Nanobody design against UPF0102 protein A3Q40_01365

The target is the bacterial UPF0102 protein A3Q40_01365: MGRNANTAGDGRPVGYGQVDDRVARPDTRDLGRLGEDAAASFLTAIGLDVLARNWRSRHGEIDLVAADGTTVIFVEVKTRSGTAFGTPAEAVTPAKAARLHRLAGLWLAERSGPWVPVRFDIVEVLVADGVEPRITHLPGAF

The starting nanobody, numbered sequentially rather than by an antibody scheme: DVQLQASGGGSVQAGGSLRLSCVASQNVSSFEAIGWYRQVPGSQRERVALIYMSQPIYAGSVEGRFTISRDNAKNSIYLQMNNLKPEDSAVYYCRAYDGKIYWGQGTQVTVSS

Structure prediction before any mutation:
Amino acid sequence: MGRNANTAGDGRPVGYGQVDDRVARPDTRDLGRLGEDAAASFLTAIGLDVLARNWRSRHGEIDLVAADGTTVIFVEVKTRSGTAFGTPAEAVTPAKAARLHRLAGLWLAERSGPWVPVRFDIVEVLVADGVEPRITHLPGAF
Amino acid sequence: DVQLQASGGGSVQAGGSLRLSCVASQNVSSFEAIGWYRQVPGSQRERVALIYMSQPIYAGSVEGRFTISRDNAKNSIYLQMNNLKPEDSAVYYCRAYDGKIYWGQGTQVTVSS
């Protein structure tokens, strides 16, 4: 004899109804995906091991996690669509950096083993039609 | 399947120059990344310089002293190494990447003080 809770059917999070409207904006999502794909390919091509993509927790997400030997590298991907007149790349704000540092701690806590060196990188990706993506890699940027 | 033939190593006094060559069995522009790594006995191979697509990328320790270049007509890449230091002594390896990793055999660089 089992009885379901009254939360069935209304367990939707606050603001979830706006997700449908946001899904109608594919250009921003497509640009982000292109940038992350290019960044992951770049990191792999230069010899790093990509350990995770779009790692999520209830506190936020990390774009990429990679390794260079024993050093774990948490990567923020900044993607722009490029023209000769594009805006300059934005820095990671102190608030975003603090959030990423906390998320890195959560990622590490899920692992067993000793503490490892960590680093926080920015990979900027400039995407333009018909050209190879342009990569700017800023090791230890935050 | 892919063959990489590295050459140009040797002995040189500090402050000197050497030029490494790597000849590939296919067009070097077909690789997503191609370049040079080095290894000192007892250490992991470390990246020195590579061309990612069309973009040259250098390790901080060699930036400004080393120049990587590509000659598609000769299926070759080169590493011009200037102002060499004893810590540049290592076995240098040519590496290519196209979804798989290909290594050439090493060429020894020895820089004496």

All structures and binding effects described here are computed predictions, not measurements.

Step 1. A33→I enlarges a CDR1 residue of the binder that rests against A45, in a target helix. Predicted affinity decreases sharply. No reliable binding arrangement emerges, perhaps because a branched side chain cannot fit where a methyl group sat.

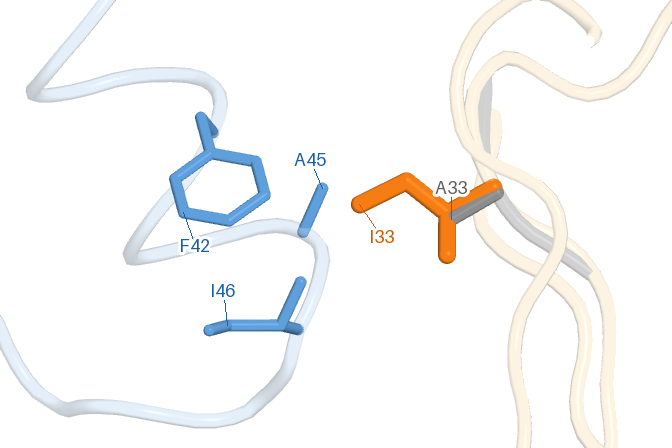
A33→I laid onto the starting pose near target F42, A45 and I46, with the old side chain gray, the new one orange and target residues blue. Here and below, any dashes link polar atoms that lie close in one sampled model; only those that persist from model to model count as bonds in the text.

Step 2. Y52→H changes the CDR2 tyrosine that lies against target F42, A45 and I135. The replacement is expected to reduce affinity. H52 keeps only F42, and binder Q55 loses its hydrogen bond to the target I135 backbone. Binder R47 gains a hydrogen bond to the target I46 backbone and a salt bridge with D68, but these apparently do not compensate here.

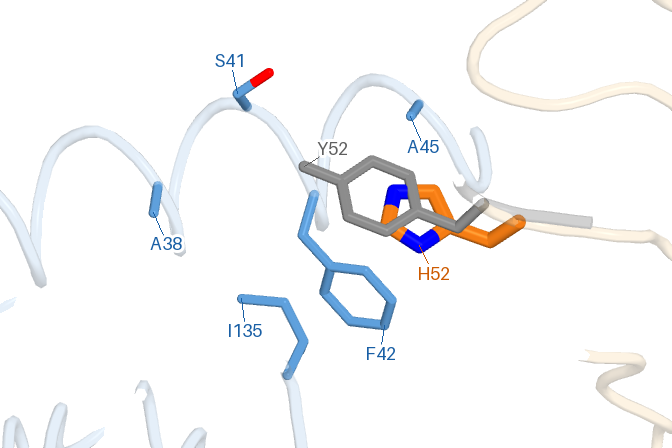
Y52→H with target A38, S41, F42, A45 and I135.

Step 3. Y52→N puts a small amide in place of the same ring, which spans target F42, A45 and I135. Predicted affinity decreases. The nanobody adopts a different pose, in which N52 hydrogen-bonds to the target I46 backbone. One polar contact seems a poor exchange for covering a hydrophobic patch.

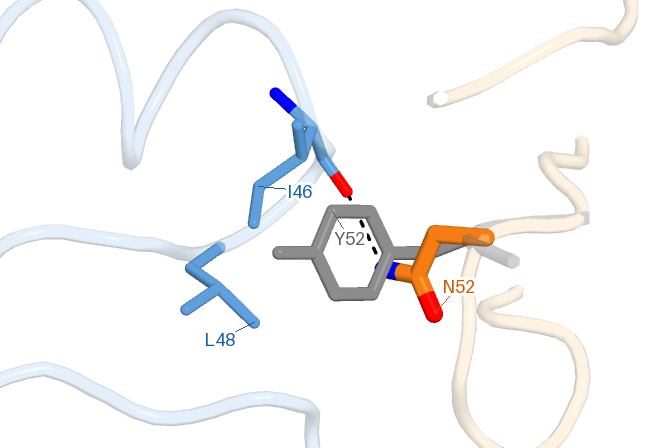
Y52→N near target I46 and L48, with the old binder laid onto the new pose.

Step 4. Y97→V shortens a CDR3 residue that leans on target A45. A large loss of affinity is predicted, and the binder has no dependable placement. Valine is hydrophobic, but probably lacks the reach and flat face of the ring.

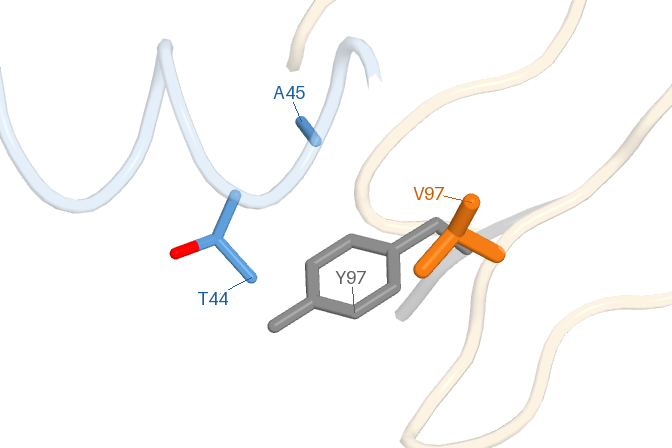
Y97→V with target T44 and A45.

Step 5. Y97→K offers target A45 a long, charged side chain instead of the tyrosine. This is expected to reduce affinity greatly. The modelled complex is again uncertain, suggesting that length alone does not substitute for an aromatic surface.

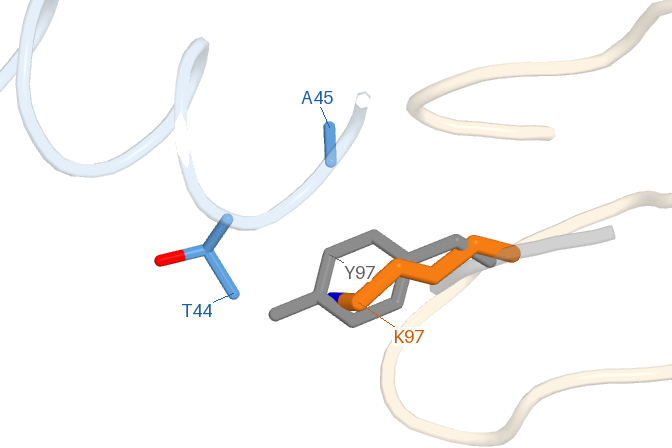
Y97→K with target T44 and A45.

Step 6. R95→V removes the CDR3 arginine that hydrogen-bonds to the target A45 backbone. Predicted affinity decreases steeply, with no trustworthy pose. Valine's side chain cannot donate a hydrogen bond, so the binder likely loses an anchor on the helix.

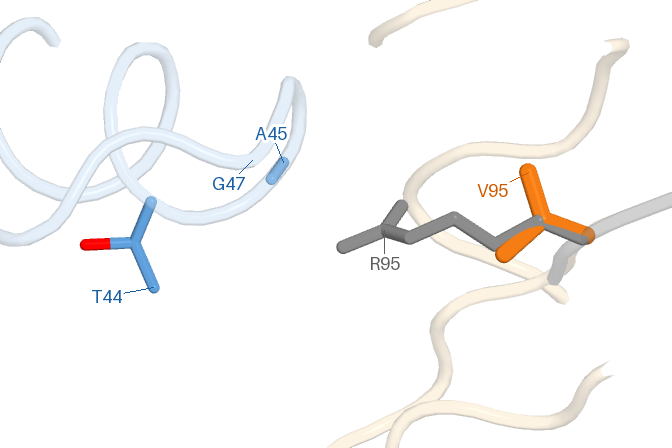
R95→V laid onto the starting pose, with target T44, A45 and G47.

Step 7. I57→H alters a CDR2 residue that touches target F42. The replacement is expected to enhance affinity, and this design becomes the current lead. The pose shifts, and H57 contacts both F42 and I135, on a target strand. Its flat ring may bridge helix and strand better than isoleucine does.

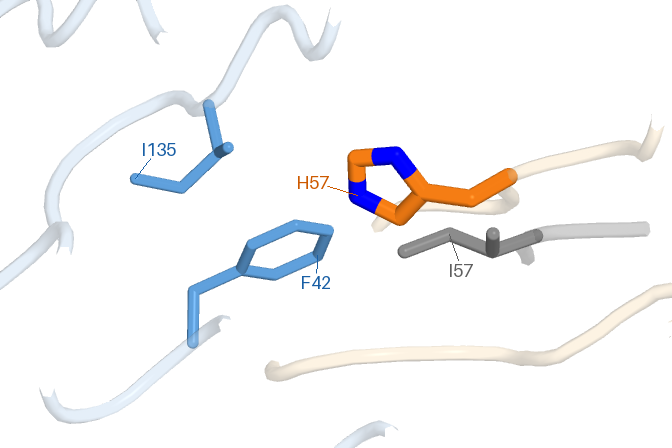
I57→H with target F42 and I135.

Step 8. Y52→M replaces a tyrosine that, in the current lead, hydrogen-bonds to the target F42 backbone as well as covering F42, A45 and I135. Predicted affinity falls far below that of the lead. No convincing pose forms. Methionine is nonpolar, but presumably too flexible and narrow to stand in for the ring.

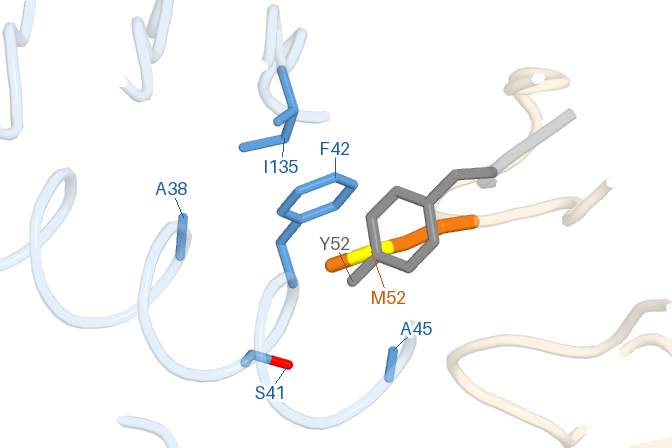
Y52→M with target A38, S41, F42, A45 and I135.

Step 9. G99→L adds a side chain at a CDR3 position with no consistent target contact. The change is expected to reduce affinity. The pose moves, yet L99 finds no lasting partner either. The contacts do not explain the loss, though the loop may need glycine's backbone freedom.

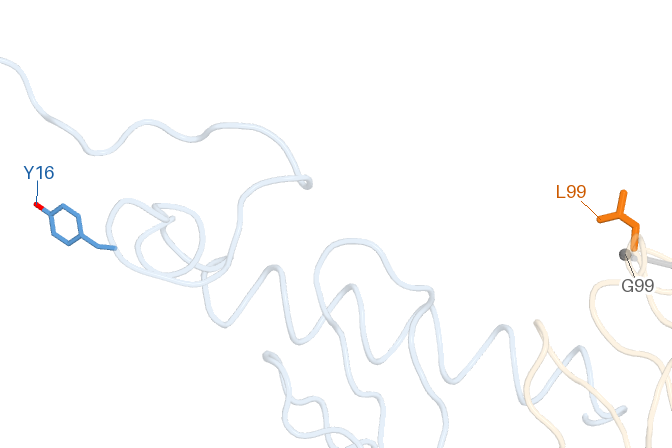
G99→L with target Y16.

Step 10. Y52→V puts a short, branched residue where tyrosine meets target F42, A45 and I135 and bonds to the F42 backbone. The result is a large decrease in predicted affinity. The binder cannot be placed with confidence, which again suggests that hydrophobicity without a ring is insufficient here.

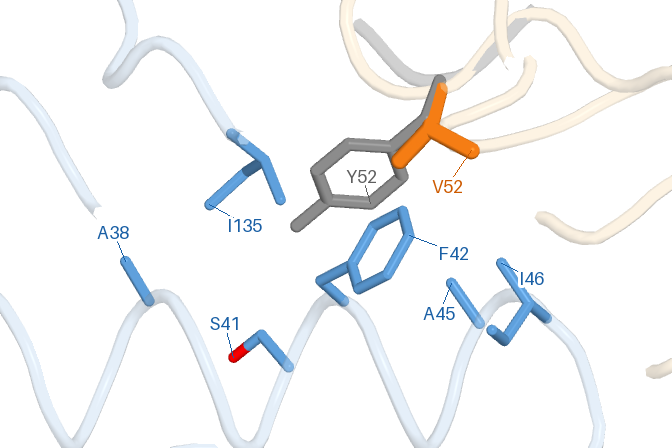
Y52→V laid onto the lead's pose, with target A38, S41, F42, A45, I46 and I135.

Step 11. R95→W exchanges the arginine bonded to the target A45 backbone for a bulky aromatic residue. Affinity is expected to drop sharply, and no credible arrangement remains. Tryptophan has a hydrogen-bond donor, but its rigid ring probably cannot deliver it where arginine's flexible chain does.

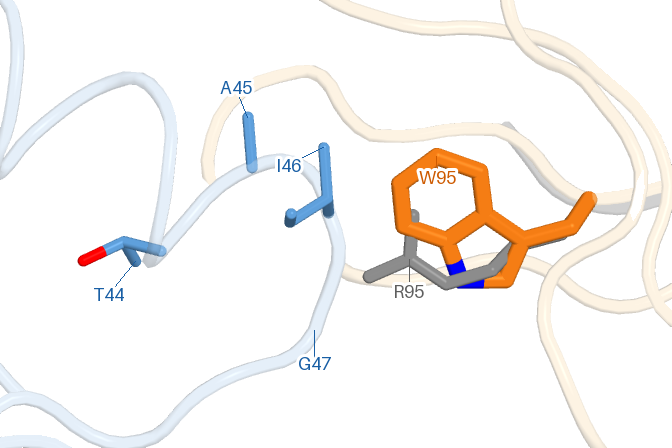
R95→W laid onto the lead's pose, with target T44, A45, I46 and G47.

Step 12. S54→L enlarges a CDR2 serine that only grazes E132, in a target loop. Predicted affinity decreases. The pose shifts and L54 makes no persistent contact. A nonpolar group may be poorly suited to the space beside this acidic residue.

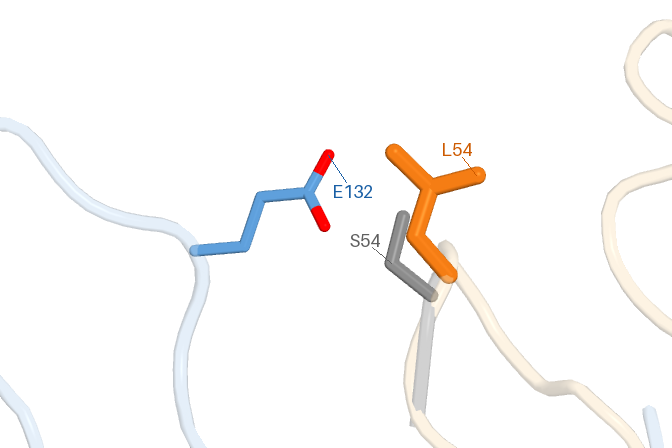
S54→L with target E132.

Step 13. M53→K introduces a positive charge at the CDR2 position that lies against target E132. Predicted affinity increases, and the replacement joins H57 in the current lead. With a shift in pose, K53 keeps that contact and adds a salt bridge to E132. Lysine likely helps by offering a chain much like methionine's with a complementary charge at its tip.

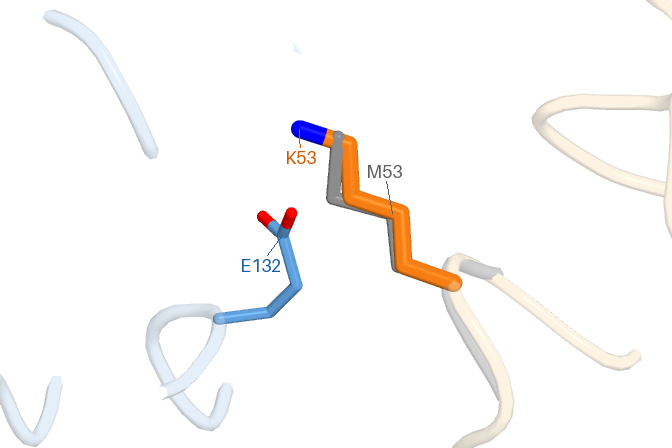
M53→K with target E132.

Step 14. I101→T makes a CDR3 residue smaller and more polar, at a position with no regular target contact. This is expected to enhance affinity, so the current lead now carries H57, K53 and T101. T101 also stays clear of the target, while binder E32 regains the contact with target A45 that it had at the start. The benefit is presumably indirect, and the contacts do not show how it arises.

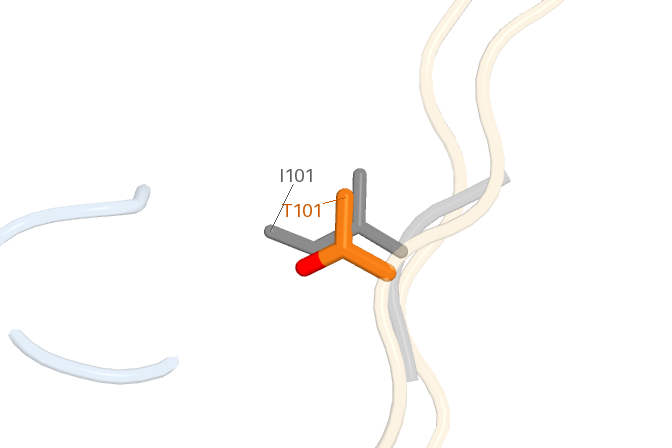
I101→T, with no target residue close enough to be drawn.

Step 15. Q55→E turns the CDR2 amide that hydrogen-bonds to the target I135 backbone into a carboxylate. The replacement is expected to reduce affinity. E55 holds no stable contact. Glutamate has nearly the same shape but cannot donate a hydrogen bond, which is the likely cause; the charge of nearby target E132 may also disfavor it.

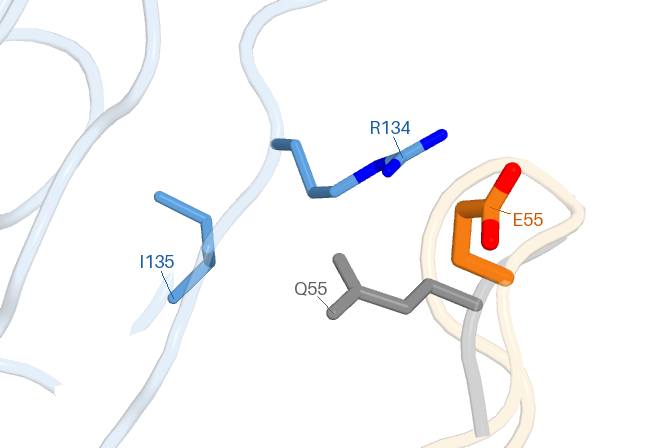
Q55→E with target R134 and I135.

Step 16. Y97→L sets a large aliphatic side chain in place of the ring on target A45. Predicted affinity decreases markedly. L97 still touches A45, and binder Q55 gains a hydrogen bond to the target P133 backbone, but binder E32 and A33 both lose A45. Together with the valine and lysine results, this suggests that the tyrosine helps seat the surrounding loops on the helix.

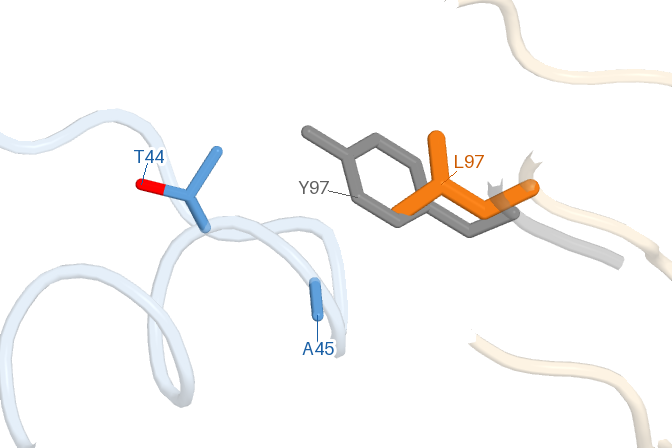
Y97→L with target T44 and A45.

Step 17. Y52→H is applied to the current lead, whose tyrosine covers target F42, A45 and I135. Predicted affinity is essentially unchanged, and the lead keeps Y52. As in step 2, H52 touches only F42, but this time binder E32 gains a hydrogen bond to target S41 and Q55 keeps its bond. These contacts, or H57 on I135, may offset the smaller ring, so the cost of histidine appears to depend on the rest of the design.

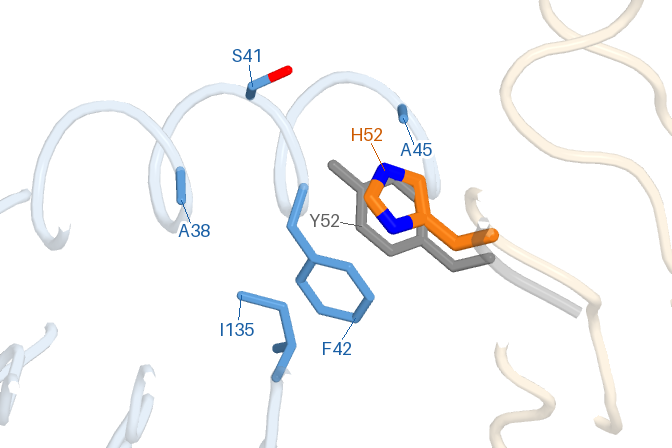
Y52→H with target A38, S41, F42, A45 and I135.

The best design overall is the one from step 14, combining I57→H, M53→K and I101→T. Its predicted affinity is far higher than that of the start, and its interface is modelled with confidence.

Its sequence is: DVQLQASGGGSVQAGGSLRLSCVASQNVSSFEAIGWYRQVPGSQRERVALIYKSQPHYAGSVEGRFTISRDNAKNSIYLQMNNLKPEDSAVYYCRAYDGKTYWGQGTQVTVSS

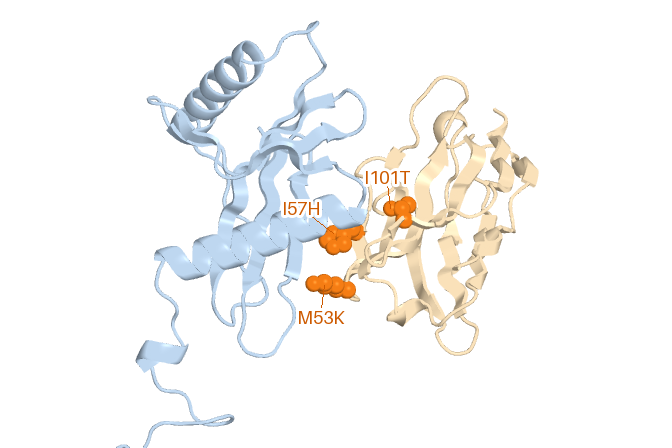
The final complex, with the target pale blue, the binder pale orange and the side chains that differ from the start shown as orange spheres.

The predictions favor a binder that covers the target's hydrophobic patch of F42, A45, I46 and I135 and hydrogen-bonds to the backbone around it. On the binder, that means rings at 52 and 57, with Y52 spanning F42, A45 and I135 and H57 joining F42 to I135. Around target A45, they favor a small residue at binder position 33, tyrosine at 97, and arginine at 95, which bonds to the A45 backbone and lies against I46. At the neighboring loop and strand, they favor a positive K53 for target E132 and a hydrogen-bond donor, Q55, for the I135 backbone. Away from the target, T101 is preferred to isoleucine.

Other binder residues complete the modelled interface but were never varied. E32 touches target A45 and L50 touches I46. In the framework, Y37 hydrogen-bonds to the target I46 backbone, Q44 to the backbone of D68 and T70, and R47 to H137.

The largest predicted losses come from isoleucine at binder position 33, replacing R95 or Y97, and methionine or valine at 52. Asparagine at 52, glutamate at 55 and leucine at 54 or 99 are also disfavored, while histidine at 52 at best matches tyrosine.